# Side-chain replacements in a nanobody designed against thioredoxin

The target is thioredoxin from Anaerolineales.

Target sequence: MQTAPINVTNETVETAVLQANLPVLLDFWADWCPPCKMISRWLDKIAPDYANQLIIAKVDVTHDRTVADQFDVRSMPTLLWLVNGKVKYRLVEEFNEAELRTLLDSLLQDNMSTHNE

Starting nanobody, numbered sequentially along the chain: QVQLQESGGGLVQAGGSLRLSCTYSGQTFSIKLMGWFRQAPGKERETVATIYIRYGITQYADAVKGRFTISRDNAKDTVYLEMNSLKPEDTAVYYCASSGSLLLNAPYDNWGQGTQVTVSS

Modelled complex:
Amino acid sequence: MQTAPINVTNETVETAVLQANLPVLLDFWADWCPPCKMISRWLDKIAPDYANQLIIAKVDVTHDRTVADQFDVRSMPTLLWLVNGKVKYRLVEEFNEAELRTLLDSLLQDNMSTHNE
Amino acid sequence: QVQLQESGGGLVQAGGSLRLSCTYSGQTFSIKLMGWFRQAPGKERETVATIYIRYGITQYADAVKGRFTISRDNAKDTVYLEMNSLKPEDTAVYYCASSGSLLLNAPYDNWGQGTQVTVSS
């Protein structure tokens, strides 16, 4: 099981993201986007604490926007939360580490909830 | 400053339903979290449900999961609490509150006046 974020390209997005058996946090970043790079660095730091609970996937859009266009990503920074290959939330904040942890914990708790008990 | 106004409280039979509303105004661009809280006589105030206003991500107390739904209508600057399958132990004053923080454990900055919900058996 991955303990670090994975890099996703147009060639791997189907298998790594759309067919994933865990929730996916999809991080879009570019060389020209310092806030995106800060978020990506926070994700590197926290990823081991979420092993086996979610997949953190990074998409470099510096020179190729194919994956970003597929997911209709229009602004940066953007993080997408996917469950069963479907985008459930679009997160467009300049998150710090504590905010990222809080949101990920909330998102994971929501996925584990049963509404019908 | 943010101003909050609750409405929709009242008396209802066990098993019934009630919808609470909380309208917010003022410096609303600063709001990141909204929540419903309740306090029964002799008990500490407790979180019922919270929502990230921009994203719609929600959290619920275990006691209300599956029965209560928090929702938002950002066009109307309003948060709702839909309460179904009500029980006498849901009887409390219900408060709406807002926070400028993304952190769930940060203090809520603004509070409504509260609305009484009474569930009779």

Every structure and binding outcome described here is a computed prediction, and none has been measured.

## 1. I57E and L103Y

With I57E in CDR2 and L103Y in CDR3, the nanobody is predicted to bind far more poorly than the starting design. Originally, its Ile57 rests against target Tyr89, Ser106 and Leu107, and its Leu103 against target Ala98 and Glu99. The variant cannot be placed reliably on the target. A charge in a largely nonpolar site and a bulky ring beside a helix are both plausible causes. The starting design remains the working design.

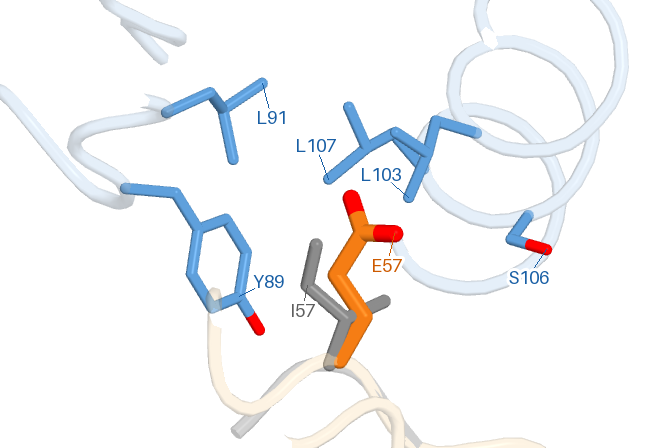
I57E overlaid on the earlier pose near target Tyr89, Ser106 and Leu107, with the old side chain gray, the new one orange and target residues blue. Throughout, dashed lines are the polar contacts of just the one model drawn; the text follows the consensus of the predictions, so the two can differ.

## 2. K32L

Judged against the working design, K32L in CDR1 confers greatly diminished predicted binding. Binder Lys32 forms a salt bridge with Glu93 in a target loop. Leucine cannot pair with a carboxylate, which may explain why no dependable binding mode emerges. Lysine is retained.

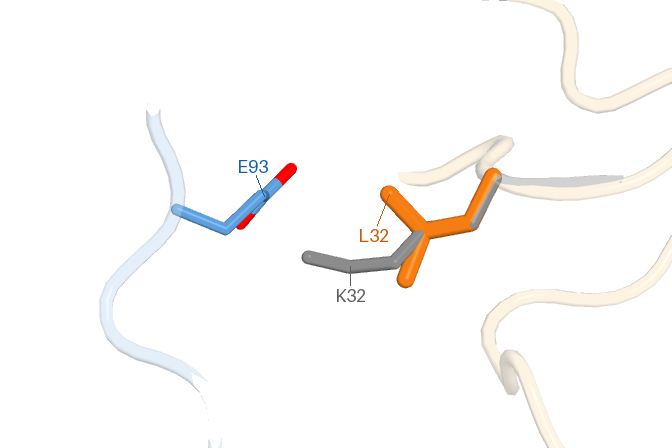
K32L overlaid on the earlier pose beside target Glu93.

## 3. G56A

After G56A in CDR2, the nanobody is expected to bind about as before. Binder Gly56 only grazes target Tyr89, and alanine makes no persistent contact. The added methyl group appears tolerated but unproductive, and it is not carried forward.

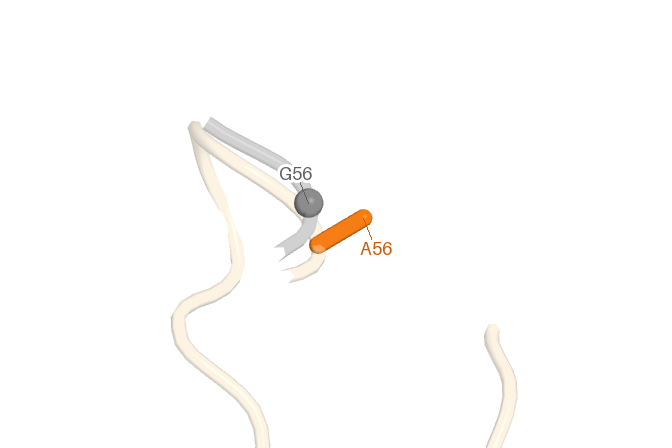
G56A, with no target residue close enough to be drawn.

## 4. R54I

As a result of R54I in CDR2, predicted affinity decreases. Binder Arg54, like Lys32, forms a salt bridge with target Glu93. Isoleucine offers neither charge nor a hydrogen-bond donor, and the variant's placement becomes uncertain. Arginine stays, as the lysine alone seems insufficient.

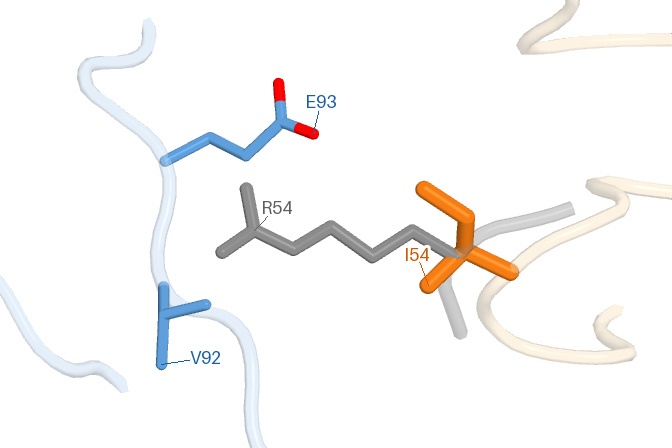
R54I near target Val92 and Glu93.

## 5. K32P

With K32P installed, the nanobody is modelled as a far inferior binder. The lysine that reaches target Glu93 is gone, and no reliable pose is found. Proline may distort CDR1, but leucine fares similarly, so the missing charge is the simpler explanation. The replacement is discarded.

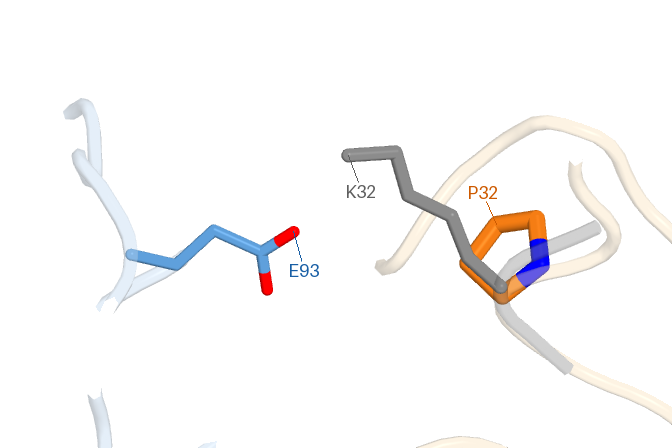
K32P beside target Glu93.

## 6. L103P

L103P in CDR3 gives a much poorer predicted binder than the working design. The leucine lies against Ala98 and Glu99 of the target helix, whereas the proline variant has no trustworthy pose. Proline restricts the backbone and removes its amide hydrogen, which could disturb the loop's shape. It is not kept.

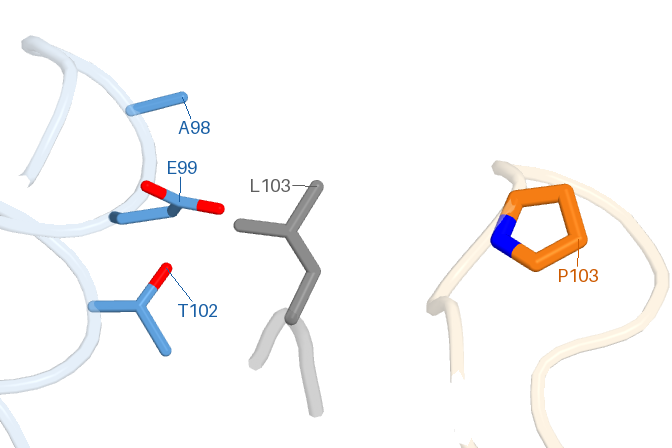
L103P overlaid on the earlier pose near target Ala98, Glu99 and Thr102.

## 7. L104V

Judged against the working design, L104V in CDR3 confers greatly improved predicted binding. Both side chains contact target Thr102. Elsewhere, binder Tyr52 gains a hydrogen bond to the backbone of target Leu103, while binder Gln59 loses contact with target Ser106. The shorter valine may let the nanobody settle differently against the helix, although these contacts hardly account for so large a gain. This variant becomes the working design.

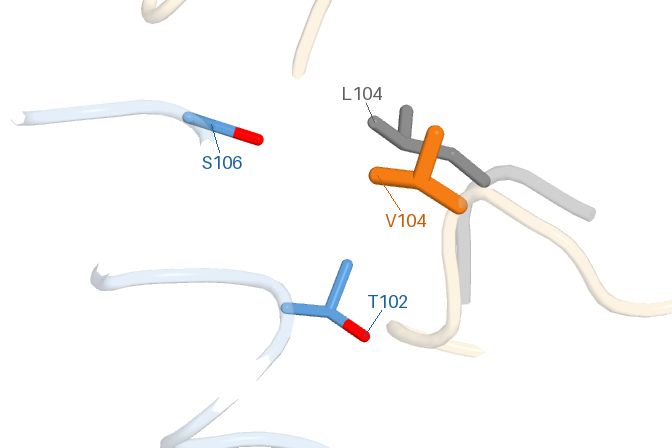
L104V near target Thr102 and Ser106.

## 8. Y52L and V104T

After Y52L in CDR2 and V104T in CDR3, the nanobody is expected to bind more loosely. Binder Tyr52 lies against target Leu103 and hydrogen-bonds to its backbone; leucine, shorter and without a hydroxyl, merely brushes that residue. Threonine preserves the valine's contact with target Thr102, but the salt bridge from binder Lys32 to target Glu93 disappears. The visible changes suggest position 52, though neither replacement is isolated. Both are dropped.

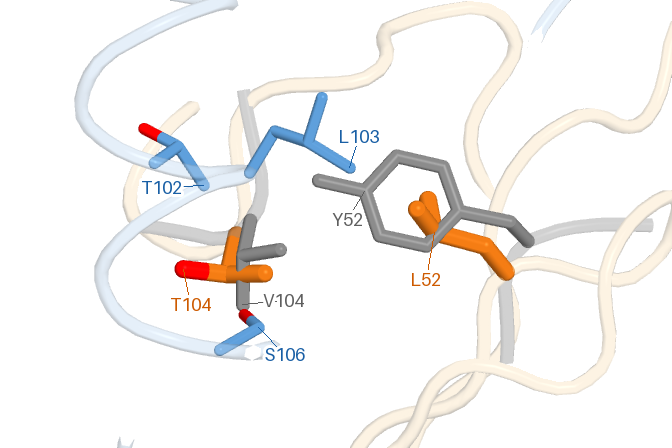
Y52L and V104T near target Thr102, Leu103 and Ser106.

## 9. R54Q

As a result of R54Q, computed affinity decreases. The salt bridge to target Glu93 gives way to a marginal contact, and binder Tyr52 loses its hydrogen bond to the target Leu103 backbone. Since polar glutamine and nonpolar isoleucine both fall short, arginine's charge and reach probably matter. Arg54 remains.

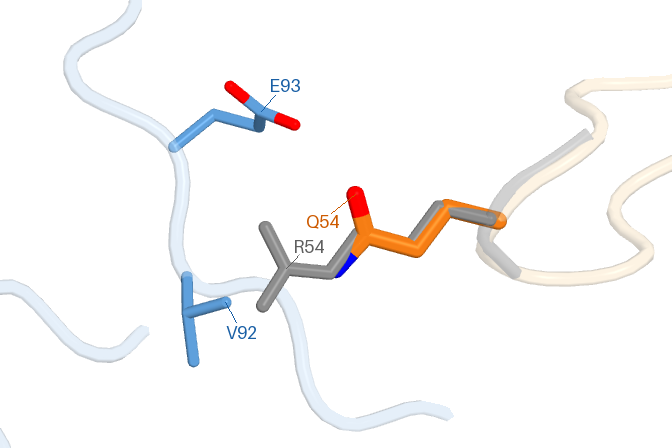
R54Q near target Val92 and Glu93.

## 10. T58P

With T58P installed in CDR2, the nanobody is predicted to be a far superior binder. The threonine only skims target Ser106, Gln109 and Asp110. Proline sits against Asp110, and neighboring binder Gln59 regains contact with Ser106. The ring may both supply contact surface and hold this stretch in a shape suited to the helix. T58P joins L104V in the working design.

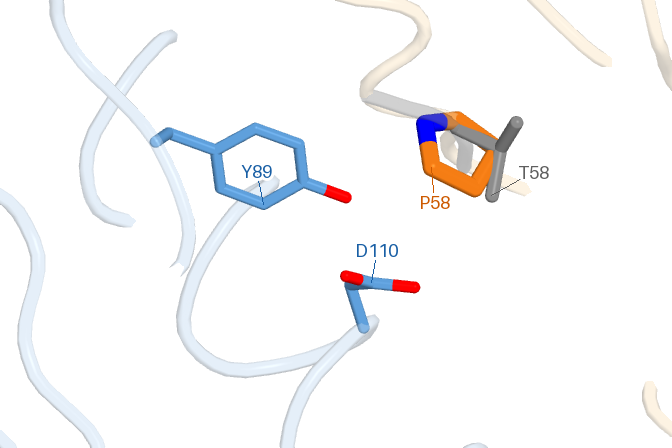
T58P near target Tyr89 and Asp110.

## 11. K32H

K32H yields a poorer predicted binder than the working design. Histidine makes only glancing contact with target Glu93 in place of the salt bridge, and binder Tyr52 loses its hydrogen bond to the target Leu103 backbone. Shorter and mostly uncharged at neutral pH, histidine seems an inadequate substitute for lysine, which is retained.

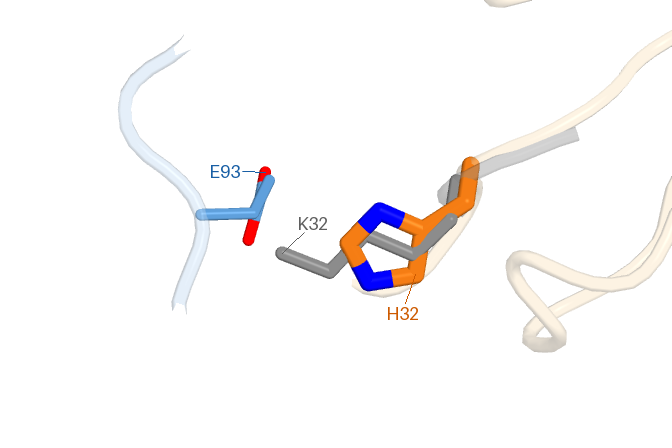
K32H beside target Glu93.

## 12. Y55Q and N105M

Judged against the working design, Y55Q in CDR2 with N105M in CDR3 confers greatly diminished predicted binding. Binder Tyr55 covers target Arg90, Leu91 and Glu93, and hydrogen-bonds to Glu93 and the Val92 backbone. Glutamine keeps only the Leu91 contact. Hydrogen bonds to target Thr102 from binder Tyr52 and the binder Leu102 backbone also vanish. Neither side chain at position 105 engages the target steadily, so losing the tyrosine is the likelier cause, though it is not tested alone. Neither replacement is kept.

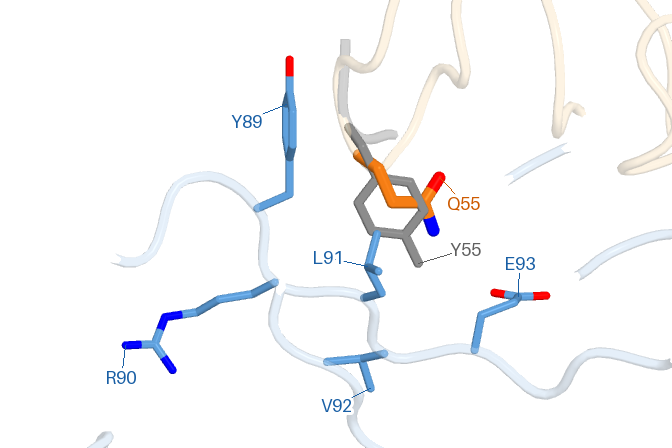
Y55Q beside the target segment from Tyr89 to Glu93.

## 13. Q59L and L103N

After Q59L in CDR2 and L103N in CDR3, the nanobody is expected to bind more tightly. Leu59 gives up the glutamine's hydrogen bond to target Ser106 but lies against both Ser106 and Gln109. Asn103 only lightly meets target Ala98, Glu99 and Thr102, loosening the leucine's former contacts. Meanwhile, binder Tyr60 gains contact with target Gln109, and the binder Val104 backbone hydrogen-bonds to target Thr102. Broader coverage of the helix may outweigh the losses, but neither replacement can be credited separately. Both enter the working design.

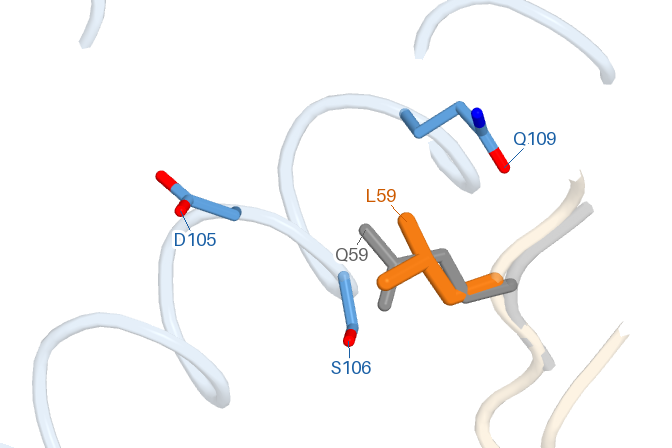
Q59L near target Asp105, Ser106 and Gln109.

## 14. S101D

As a result of S101D in CDR3, predicted affinity decreases. Binder Ser101 sits at the fringe of target Glu99, and aspartate brings a negative charge close to that carboxylate. Repulsion is the likely explanation, and serine stays.

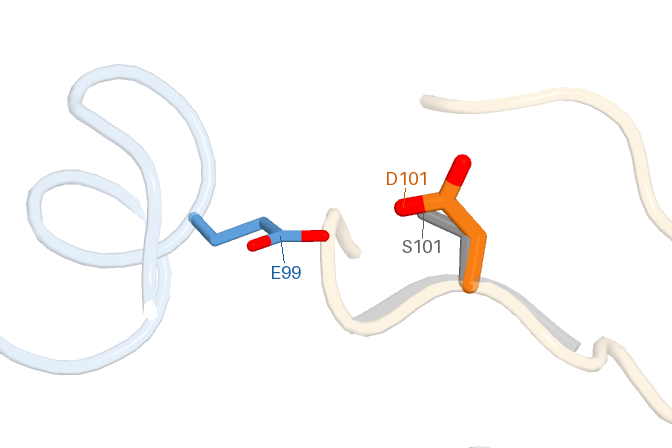
S101D beside target Glu99.

## 15. L102W

With L102W installed in CDR3, the nanobody is modelled as an inferior binder. Tryptophan keeps the leucine's contacts with target Glu93, Phe95 and Glu99, and its backbone hydrogen bond to target Thr102. Binder Tyr52 even gains a hydrogen bond to the Thr102 backbone. However, the salt bridge between binder Lys32 and target Glu93 is lost, perhaps because the larger ring crowds the pair. Leucine is retained.

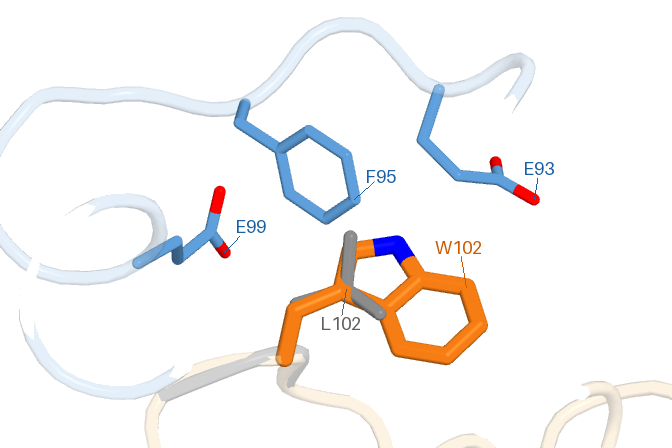
L102W near target Glu93, Phe95 and Glu99.

## 16. Y52F and R54N

Y52F with R54N, both in CDR2, gives a much poorer predicted binder than the working design. Phenylalanine lies against target Thr102 and Leu103 but lacks the hydroxyl that bonded to Thr102 and the Leu103 backbone. Asparagine scarcely reaches target Glu93, abolishing the arginine's salt bridge. Binder Asn103 gains contact with target Ala98, while the binder Leu102 backbone loses its hydrogen bond to target Thr102. Earlier replacements of Arg54 suggest that it accounts for some of the decline; the hydroxyl's share is unresolved. Both replacements are discarded.

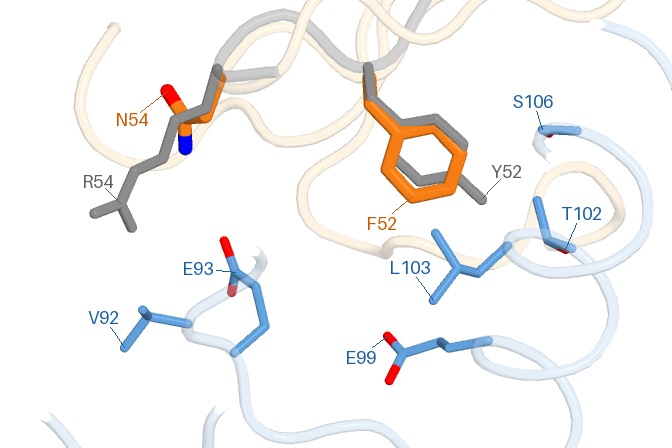
Y52F and R54N near target Glu93, Thr102 and Leu103.

## What the target favors

The best design overall is variant 13, carrying T58P, Q59L, L103N and L104V. It is predicted to bind far better than the starting design, with a confidently modelled interface.

Final sequence: QVQLQESGGGLVQAGGSLRLSCTYSGQTFSIKLMGWFRQAPGKERETVATIYIRYGIPLYADAVKGRFTISRDNAKDTVYLEMNSLKPEDTAVYYCASSGSLNVNAPYDNWGQGTQVTVSS

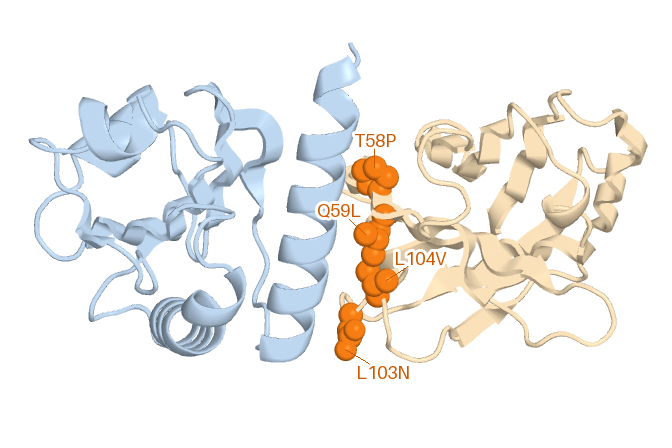
The whole final complex, with the target pale blue, the binder pale orange and side chains that differ from the start as orange spheres.

The predictions favor long, positively charged side chains around target Glu93, supplied by binder Lys32 and Arg54. They also favor tyrosine at binder positions 55 and 52, where a ring and hydroxyl engage the target's Leu91 to Glu93 segment and its helix, respectively. The evidence for these tyrosines comes from paired replacements and is less direct.

Along the helix, the favored side chains are mostly nonpolar and modest in size: binder Leu102 by target Phe95 and Glu99, Val104 by Thr102, Ile57 by Tyr89 and Leu107, and Pro58 by Asp110. Binder Leu59, near target Ser106 and Gln109, is supported only together with the polar Asn103. Framework Tyr60 and Lys65 extend the interface at target Gln109.

The predictions disfavor removing either positive charge, placing an acid near target Glu99, enlarging binder position 102 to tryptophan, and putting proline at binder positions 32 or 103. An acid at binder position 57 and tyrosine at 103 are also suspect, though tested only together.